# Reading a nanobody interface, edit by edit

The starting design is a nanobody modelled against a DUF4240 domain-containing protein from Actinomycetes.

Target sequence: MTQWEADGRDGETGRGAAGAGGDGAQPRDPRLAAELLRRMAEDQRLRQIPYDRWTEEIRAELRRIDEENTAWLKGVTQAHGWPGHSLVGREAATAAWLLAQHADHAFQDRARELLTTAVVAGDADPVHLAYLTDRCLTNFGEPQRYGTQYYDPGDGGGIRLYPVADPENLDSRRAALGLGPQAEYDARIRGETG

Starting nanobody: EVQLVESGGGLVQPGGSLRLSCAASGFTFSSYPMSWVRQAPGKGLEWIGVIGGGGGAFYNPSLKSLVTISRDNSKNTLYLQMNSLRAEDTATYYCARQSAIDMPFSIVGLDIWGQGTTVTVSS

Modelled complex:
Amino acid sequence: MTQWEADGRDGETGRGAAGAGGDGAQPRDPRLAAELLRRMAEDQRLRQIPYDRWTEEIRAELRRIDEENTAWLKGVTQAHGWPGHSLVGREAATAAWLLAQHADHAFQDRARELLTTAVVAGDADPVHLAYLTDRCLTNFGEPQRYGTQYYDPGDGGGIRLYPVADPENLDSRRAALGLGPQAEYDARIRGETG
Amino acid sequence: EVQLVESGGGLVQPGGSLRLSCAASGFTFSSYPMSWVRQAPGKGLEWIGVIGGGGGAFYNPSLKSLVTISRDNSKNTLYLQMNSLRAEDTATYYCARQSAIDMPFSIVGLDIWGQGTTVTVSS
Repeated sequence: MTQWEADGRDGETGRGAAGAGGDGAQPRDPRLAAELLRRMAEDQRLRQIPYDRWTEEIRAELRRIDEENTAWLKGVTQAHGWPGHSLVGREAATAAWLLAQHADHAFQDRARELLTTAVVAGDADPVHLAYLTDRCLTNFGEPQRYGTQYYDPGDGGGIRLYPVADPENLDSRRAALGLGPQAEYDARIRGETG
Repeated sequence: EVQLVESGGGLVQPGGSLRLSCAASGFTFSSYPMSWVRQAPGKGLEWIGVIGGGGGAFYNPSLKSLVTISRDNSKNTLYLQMNSLRAEDTATYYCARQSAIDMPFSIVGLDIWGQGTTVTVSS
């Protein structure tokens, strides 16, 4: 889920020229950018295993990694606010967002506020804000806005879309961010060919 | 030490009501979604619902009209209210903490479980 969301968002490959010669791609803090990318790689290593095969040992290790990355990211955000495109480049800013998606709920609320400020300034991706907003809403048991969050009741029917507020206007809200229709995202995240 | 302890189970007649409690300790209760899950004798696990830290609950559609989940964050306690109980509601009822990993709810993402409390519905 997490890795392919970063790579496949909007139907594009997501393999743009990250760090490779784009004028806006030169980060002001390349050491921070490199560290974000290193931590994203560690965040993703065990998440390549399908979630329904996660053992308790795997879940415990993921918790440890997520807690370590969260503690570190809190320090980054205290020093810089959201590490946006101008500070770390687009690829590393995506890494910061992925780490925040796996943080504790209280920090996710704080990160959503910081990311909002960065998006308003044109220094972060509105799609990342949509995902984090939905994560925060579902953490509090509220309907999501953009159809990005799923749940698994374990009844053999696979993952299902978590309830969406005002579902009649869901695709309009998604289109305003450049996202495709919810049904296309659903097919991709469920791995359905039909 | 992280612990969840259920209580309130017992024998109840068909048509009766019962409120189960789950006392949490060793973690910041309000920061975690919490779930109820049940297991009837000889059956698999059945998810009942999940409640977020802010009190909004999301239920298994087949049980939605029969149960209410609530929480009191000041007392670190999760509740399950069950009404109009039938023999098929006989089960061991577990509370469990939803891990903050990847999904708002996933059965495999329930990382801390109580020992369970048994409810028997019998005339």

All structures and binding effects here are computed predictions, and experiments might show something different. Residues are numbered sequentially along each chain, not by an antibody scheme.

The binder's CDR3 loop supplies most of the interface. Its D102 forms a salt bridge with target R47, while M103, P104, F105 and I107 lie along the target loop from Q149 to G154. Binder W47 and F58 also rest against that loop. The CDR2 backbone hydrogen-bonds to target N139 and F140, and CDR1 meets target H105.

Each mutant is compared with the parent, meaning the best design up to that point.

## S106R

Binder S106, in CDR3, only grazes target Y51 and D152. Is a long, positively charged arginine a favourable change here?

Result: No, it is predicted to be unfavourable, and the parent stays. The binder shifts, with R106 lying against target Y131, Y185 and I189 and hydrogen-bonding to the backbones of target Q3 and Y150. Binder F58 leaves target Y151, and binder D102 loses its backbone bond to target R135. The new contacts apparently do not repay the disruption.

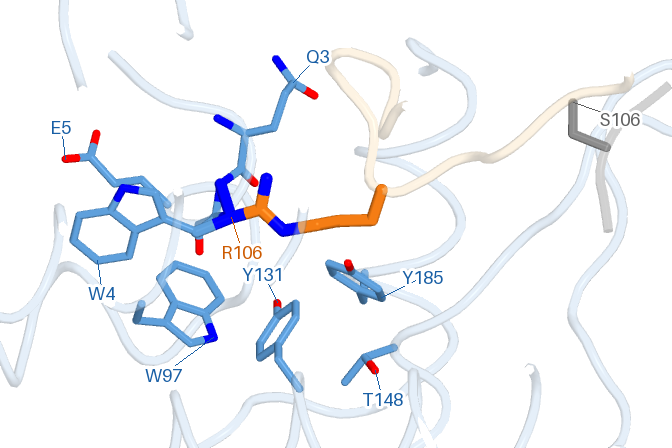
S106R near target Q3, Y131 and Y185, with the parent laid onto the new pose, the old side chain gray, the new one orange and target residues blue. In every panel, a dashed line is a polar contact in that particular model; some don't hold up in repeat predictions, and the text doesn't count them.

## G52Y and F58W

In the binder's CDR2, G52 skims target N139, F140 and G141, while F58 rests on target Y151, Y162 and P163. Are tyrosine at 52 and tryptophan at 58 expected to increase affinity?

Result: No; a large decrease is expected, and both edits are dropped. The mutant cannot be placed reliably on the target. Crowding is plausible, but neither edit can be blamed alone.

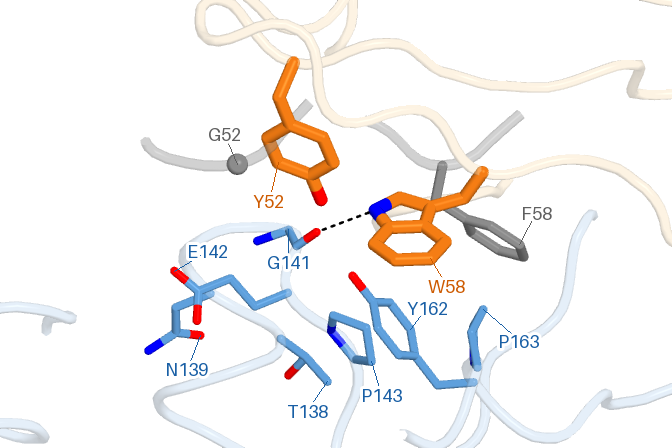
G52Y and F58W with target N139, G141, Y162 and P163.

## S106V

Valine would put a small, branched hydrophobic group where binder S106 brushes target Y51 and D152. What does it do to the strength of the complex?

Result: It weakens the modelled complex, so serine stays. The binder shifts again, bringing V106 against target Y131 and I189 and breaking the salt bridge from binder D102 to target R47. Since two very different side chains both move the binder, serine's small size may be what suits this position.

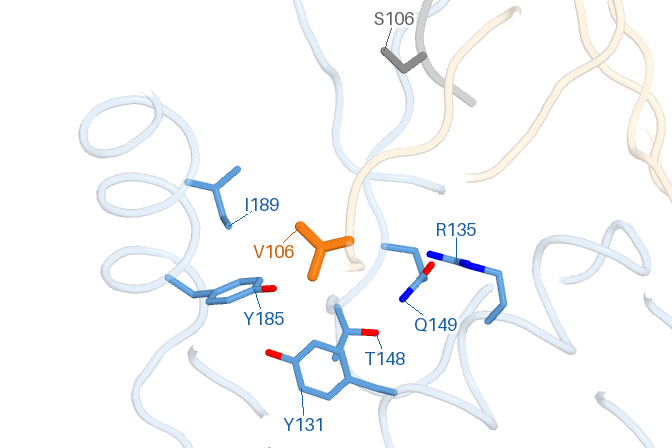
S106V near target Y131 and I189, with the parent laid onto the new pose.

## M103Y

Binder M103 nestles among target Y51, Y150, Y151 and I159. Is it favourable to put a tyrosine in this largely aromatic setting?

Result: No, the prediction is strongly unfavourable, and methionine is retained. No dependable binding arrangement emerges. A flexible methionine can probably follow the shape of this site in a way that a rigid ring cannot.

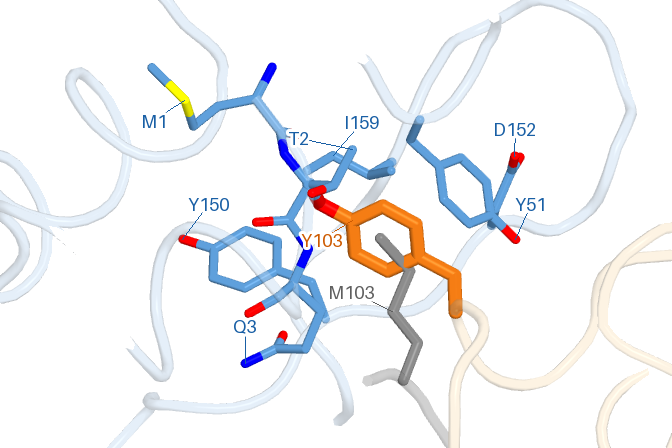
M103Y with target Y51, Y150 and I159.

## V108Y

Binder V108, in CDR3, leans on target Y51 and hydrogen-bonds through its backbone to target R59. Is tyrosine expected to increase affinity?

Result: Yes, an increase is expected, and this mutant becomes the parent. Y108 keeps those contacts and also reaches target D52 and D152, although binder I101 comes away from target W54. The broad ring likely helps by covering surface beyond valine's reach.

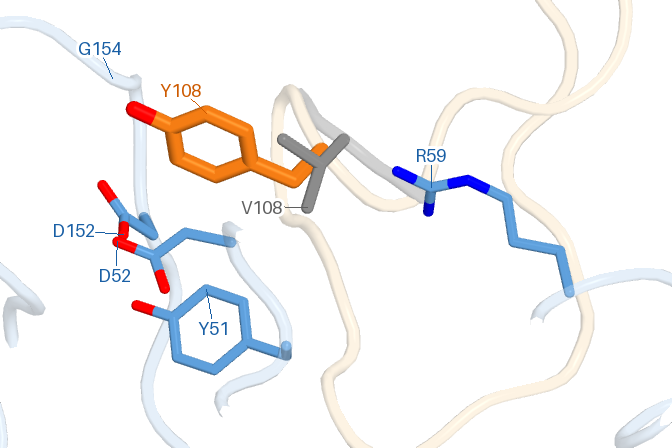
V108Y with target Y51, D52, R59 and D152.

## F105I

Binder F105, in the middle of CDR3, lies against target Y151 and D152 and pairs with the backbone of D152. What does isoleucine do to the strength of the complex?

Result: It greatly weakens predicted binding and is not kept. I105 still meets the target loop, with backbone bonds to Y150 and D152, but binder D102 loses its salt bridge to target R47 and its bond to target R135. The phenyl ring may help position the neighbouring stretch of CDR3.

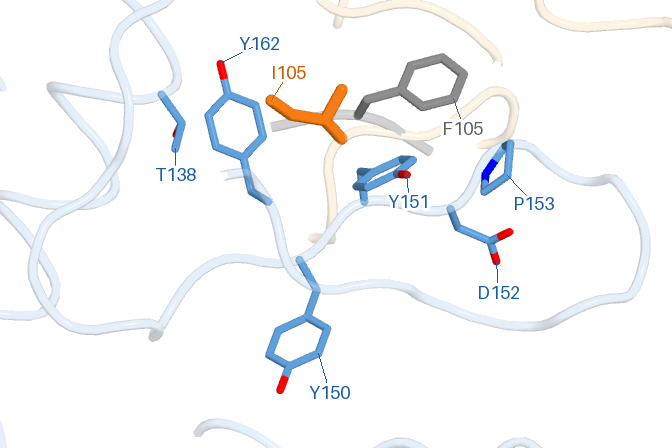
F105I with target Y150, Y151, D152 and Y162.

## S106V alongside Y108

Binder S106 still makes only light contact with target Y51 and D152. Is valine a favourable change now that the parent has Y108 nearby?

Result: No, it is again computed to be unfavourable, and the parent stands. The binder adopts a different pose, with V106 against target Y131, T148 and Q149. The preference for serine thus holds in both backgrounds, perhaps because valine fits the original pose poorly.

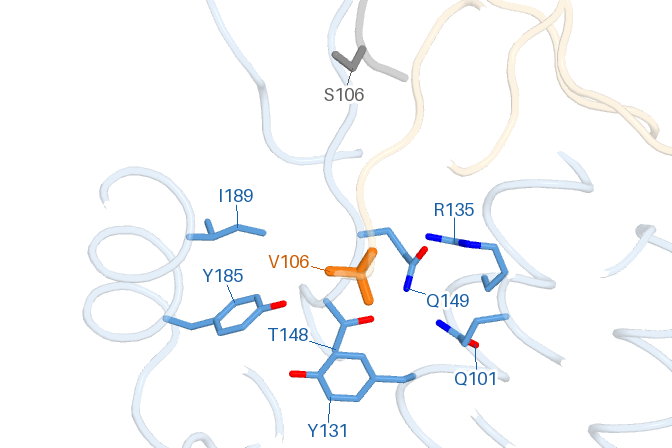
S106V near target Y131, T148 and Q149, with the parent superimposed on the new pose.

## I101Q

In this parent, binder I101 in CDR3 holds target R135 through a backbone hydrogen bond. Should a polar glutamine be expected to increase affinity?

Result: No; essentially no change is expected, and the parent is kept. The glutamine only brushes target W54, R59 and R135, while binder G56 gains a backbone bond to target F140. Neither side chain at 101 seems to contribute much.

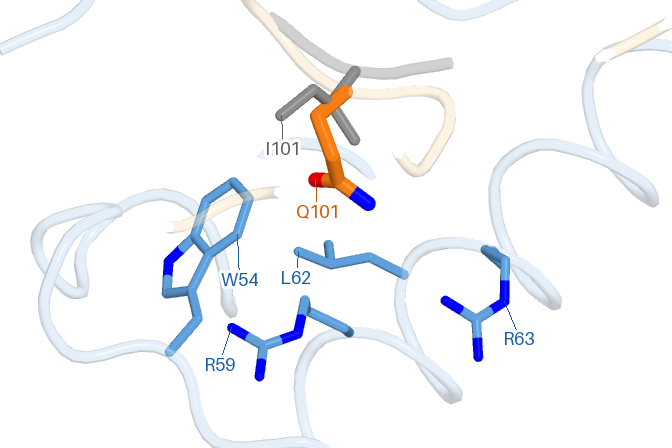
I101Q with target W54 and R59.

## G53I and F58N

Binder G53 now sits lightly against target N139 and F140, and binder F58 covers target Y151, Y162 and P163. Is the pairing of isoleucine at 53 and asparagine at 58 favourable?

Result: No, it is predicted to be highly unfavourable and is set aside. There is no trustworthy pose to inspect. Added bulk in the glycine-rich turn, loss of the aromatic ring, or both could be responsible.

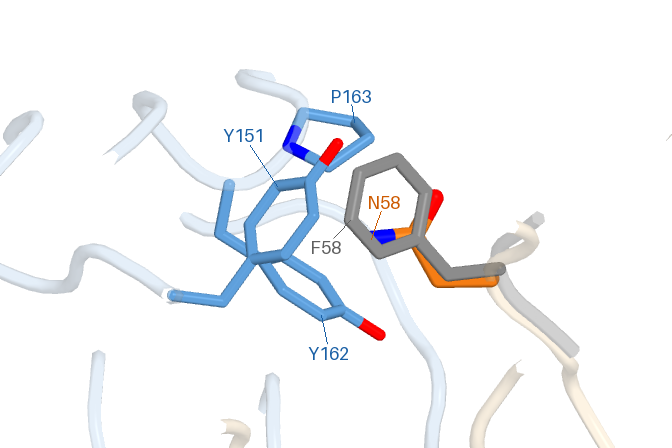
F58N with target Y151, Y162 and P163.

## I101G

Binder I101 bonds to target R135 through its backbone, and glycine would remove its side chain altogether. Is that expected to increase affinity?

Result: Yes, an increase is expected, and I101G joins V108Y in the parent. The same backbone bond remains, so the contacts do not explain the gain. Glycine may let CDR3 take its bound shape with less strain.

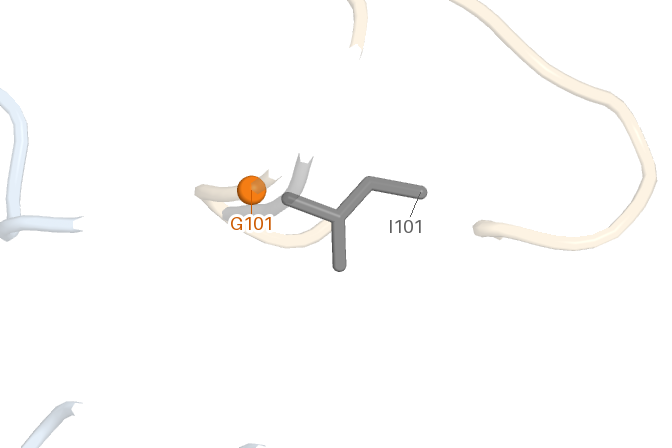
I101G, with no target residue near enough to be drawn.

## G101E

Binder G101 has a backbone bond to the positively charged target R135. What does a negatively charged glutamate do to the strength of the complex?

Result: It weakens the complex in the prediction, so glycine stays. E101 hardly reaches target R135 and forms no salt bridge, and binder G54 loses its backbone bond to target F140. As with isoleucine and glutamine, a side chain here seems to offer less than glycine's flexibility.

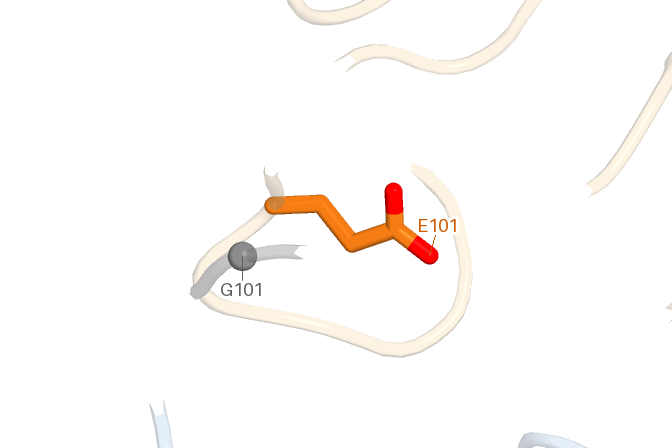
G101E, with no target residue within drawing distance.

## S31T and Y32T

In the binder's CDR1, the backbone of S31 hydrogen-bonds to target H105, which Y32 merely grazes. What does threonine at both positions do to the complex?

Result: It strengthens the modelled complex, and both edits are carried forward. The threonines touch target H105 only lightly, but binder A100 now settles against target D104. The benefit may be indirect, through the seating of CDR3, and cannot be assigned to either edit alone.

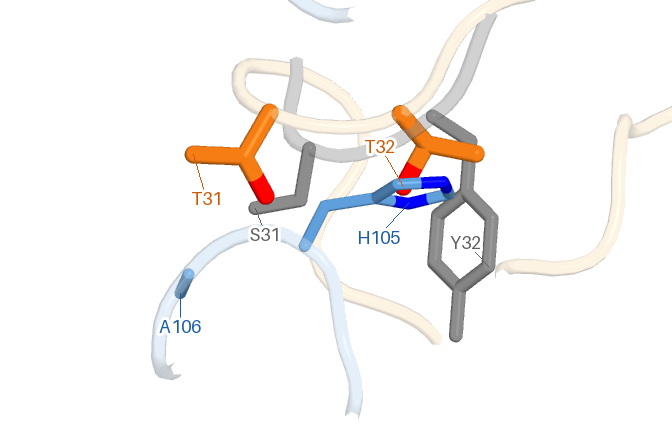
S31T and Y32T with target H105 and A106.

## G52T

Binder G52 lies at the edge of contact with target N139, F140 and G141. Is threonine, with its hydroxyl group, a favourable replacement?

Result: No, it is predicted to be very unfavourable, and glycine remains. T52 presses on target G141 and hydrogen-bonds to its backbone, but binder G53 and G54 lose their backbone bonds to target N139 and F140. A side chain here probably props the turn away from the target, which would also fit the mutant containing G52Y.

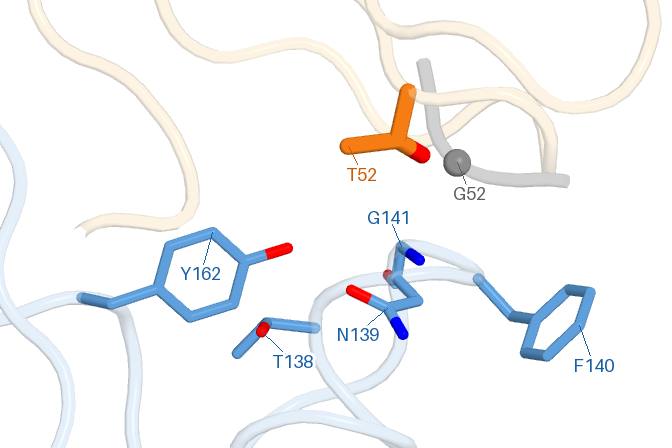
G52T with target N139, F140 and G141.

## G56H

Further along CDR2, binder G56 skims target F140 and G141. Is histidine expected to raise affinity?

Result: No; a steep fall is expected, and the edit is dropped. H56 contacts target G141 and hydrogen-bonds to target E142. However, binder M103 leaves target Y150 and Y151, and binder D102 loses its bond to target R135. The local gain appears to come at the expense of the central CDR3 contacts.

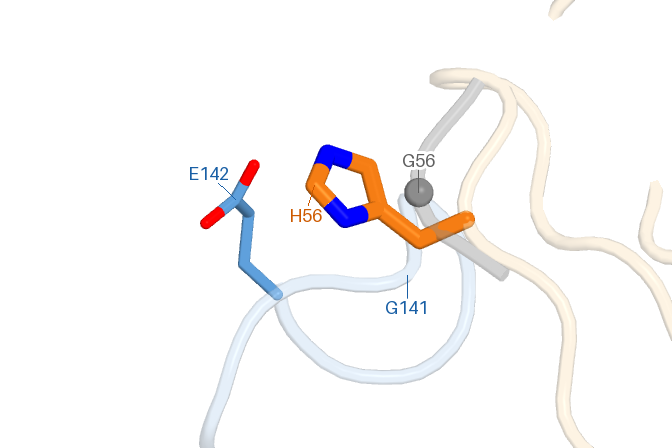
G56H with target G141 and E142.

## S99Y

Binder S99, early in CDR3, has only a glancing contact with target H105. What does tyrosine do to the strength of the complex?

Result: Nothing notable is predicted, and the parent is unchanged. Y99 lies against target R63 and hydrogen-bonds to target D66 and the backbone of target L62. These contacts do not explain the flat outcome, though the cost of stripping water from polar groups may offset them.

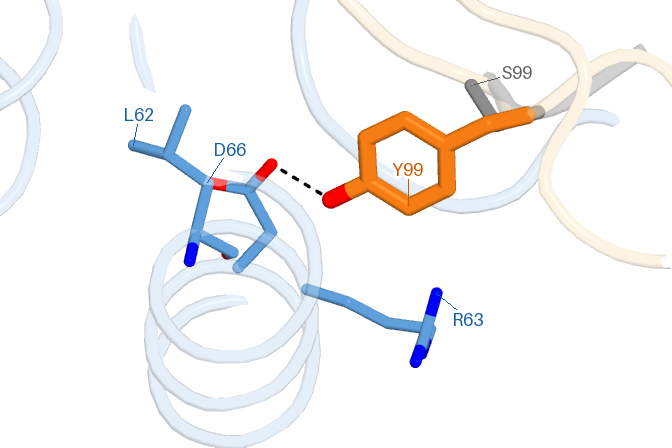
S99Y with target L62, R63 and D66.

## G54F and Q98S

Binder G54 in CDR2 pairs with the backbone of target F140, while binder Q98 in CDR3 just reaches target H105. Are phenylalanine at 54 and serine at 98 favourable together?

Result: No, they are computed to be strongly unfavourable, and neither is kept. F54 rests on target F140 but lacks the backbone bond, and S98 stays marginal. Binder M103 again parts from target Y150 and Y151. Bulk in CDR2 is a reasonable suspect, although Q98S may contribute.

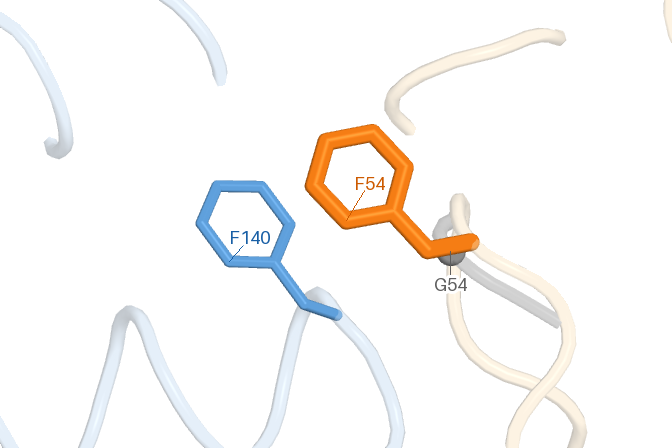
G54F with target F140.

## The best design and what this target wants

The best design of the series carries S31T, Y32T, I101G and V108Y. It is predicted to bind far better than the start, and its interface is modelled with confidence.

Final nanobody: EVQLVESGGGLVQPGGSLRLSCAASGFTFSTTPMSWVRQAPGKGLEWIGVIGGGGGAFYNPSLKSLVTISRDNSKNTLYLQMNSLRAEDTATYYCARQSAGDMPFSIYGLDIWGQGTTVTVSS

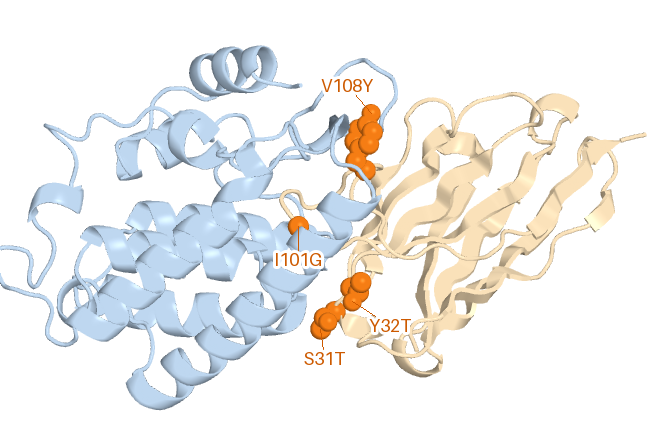
The whole final complex, with the target pale blue, the binder pale orange and the side chains that differ from the start as orange spheres.

The predictions favour a binder whose CDR3 lies along the target loop around Y150 to P153, with binder F105 and I107 bonded to the backbone of target D152. Within CDR3, they prefer flexible methionine to tyrosine at 103, and aromatic rings to branched side chains at 105 and 108. Binder D102 supplies the negative charge for target R47, while binder P33, W47, F58 and P104 add nonpolar packing, although none of these is varied alone.

Elsewhere in the binder, the predictions favour small residues: glycine at 101, serine at 106, the threonine pair at 31 and 32, and a glycine-rich CDR2 that can approach the backbone of target N139 and F140. They argue against bulk in that turn, most directly at 52 and 56, since 53 and 54 change only alongside other edits. Above all, they disfavour edits that gain a local contact while shifting the binder, breaking the CDR2 backbone bonds or loosening the hold of D102 and M103.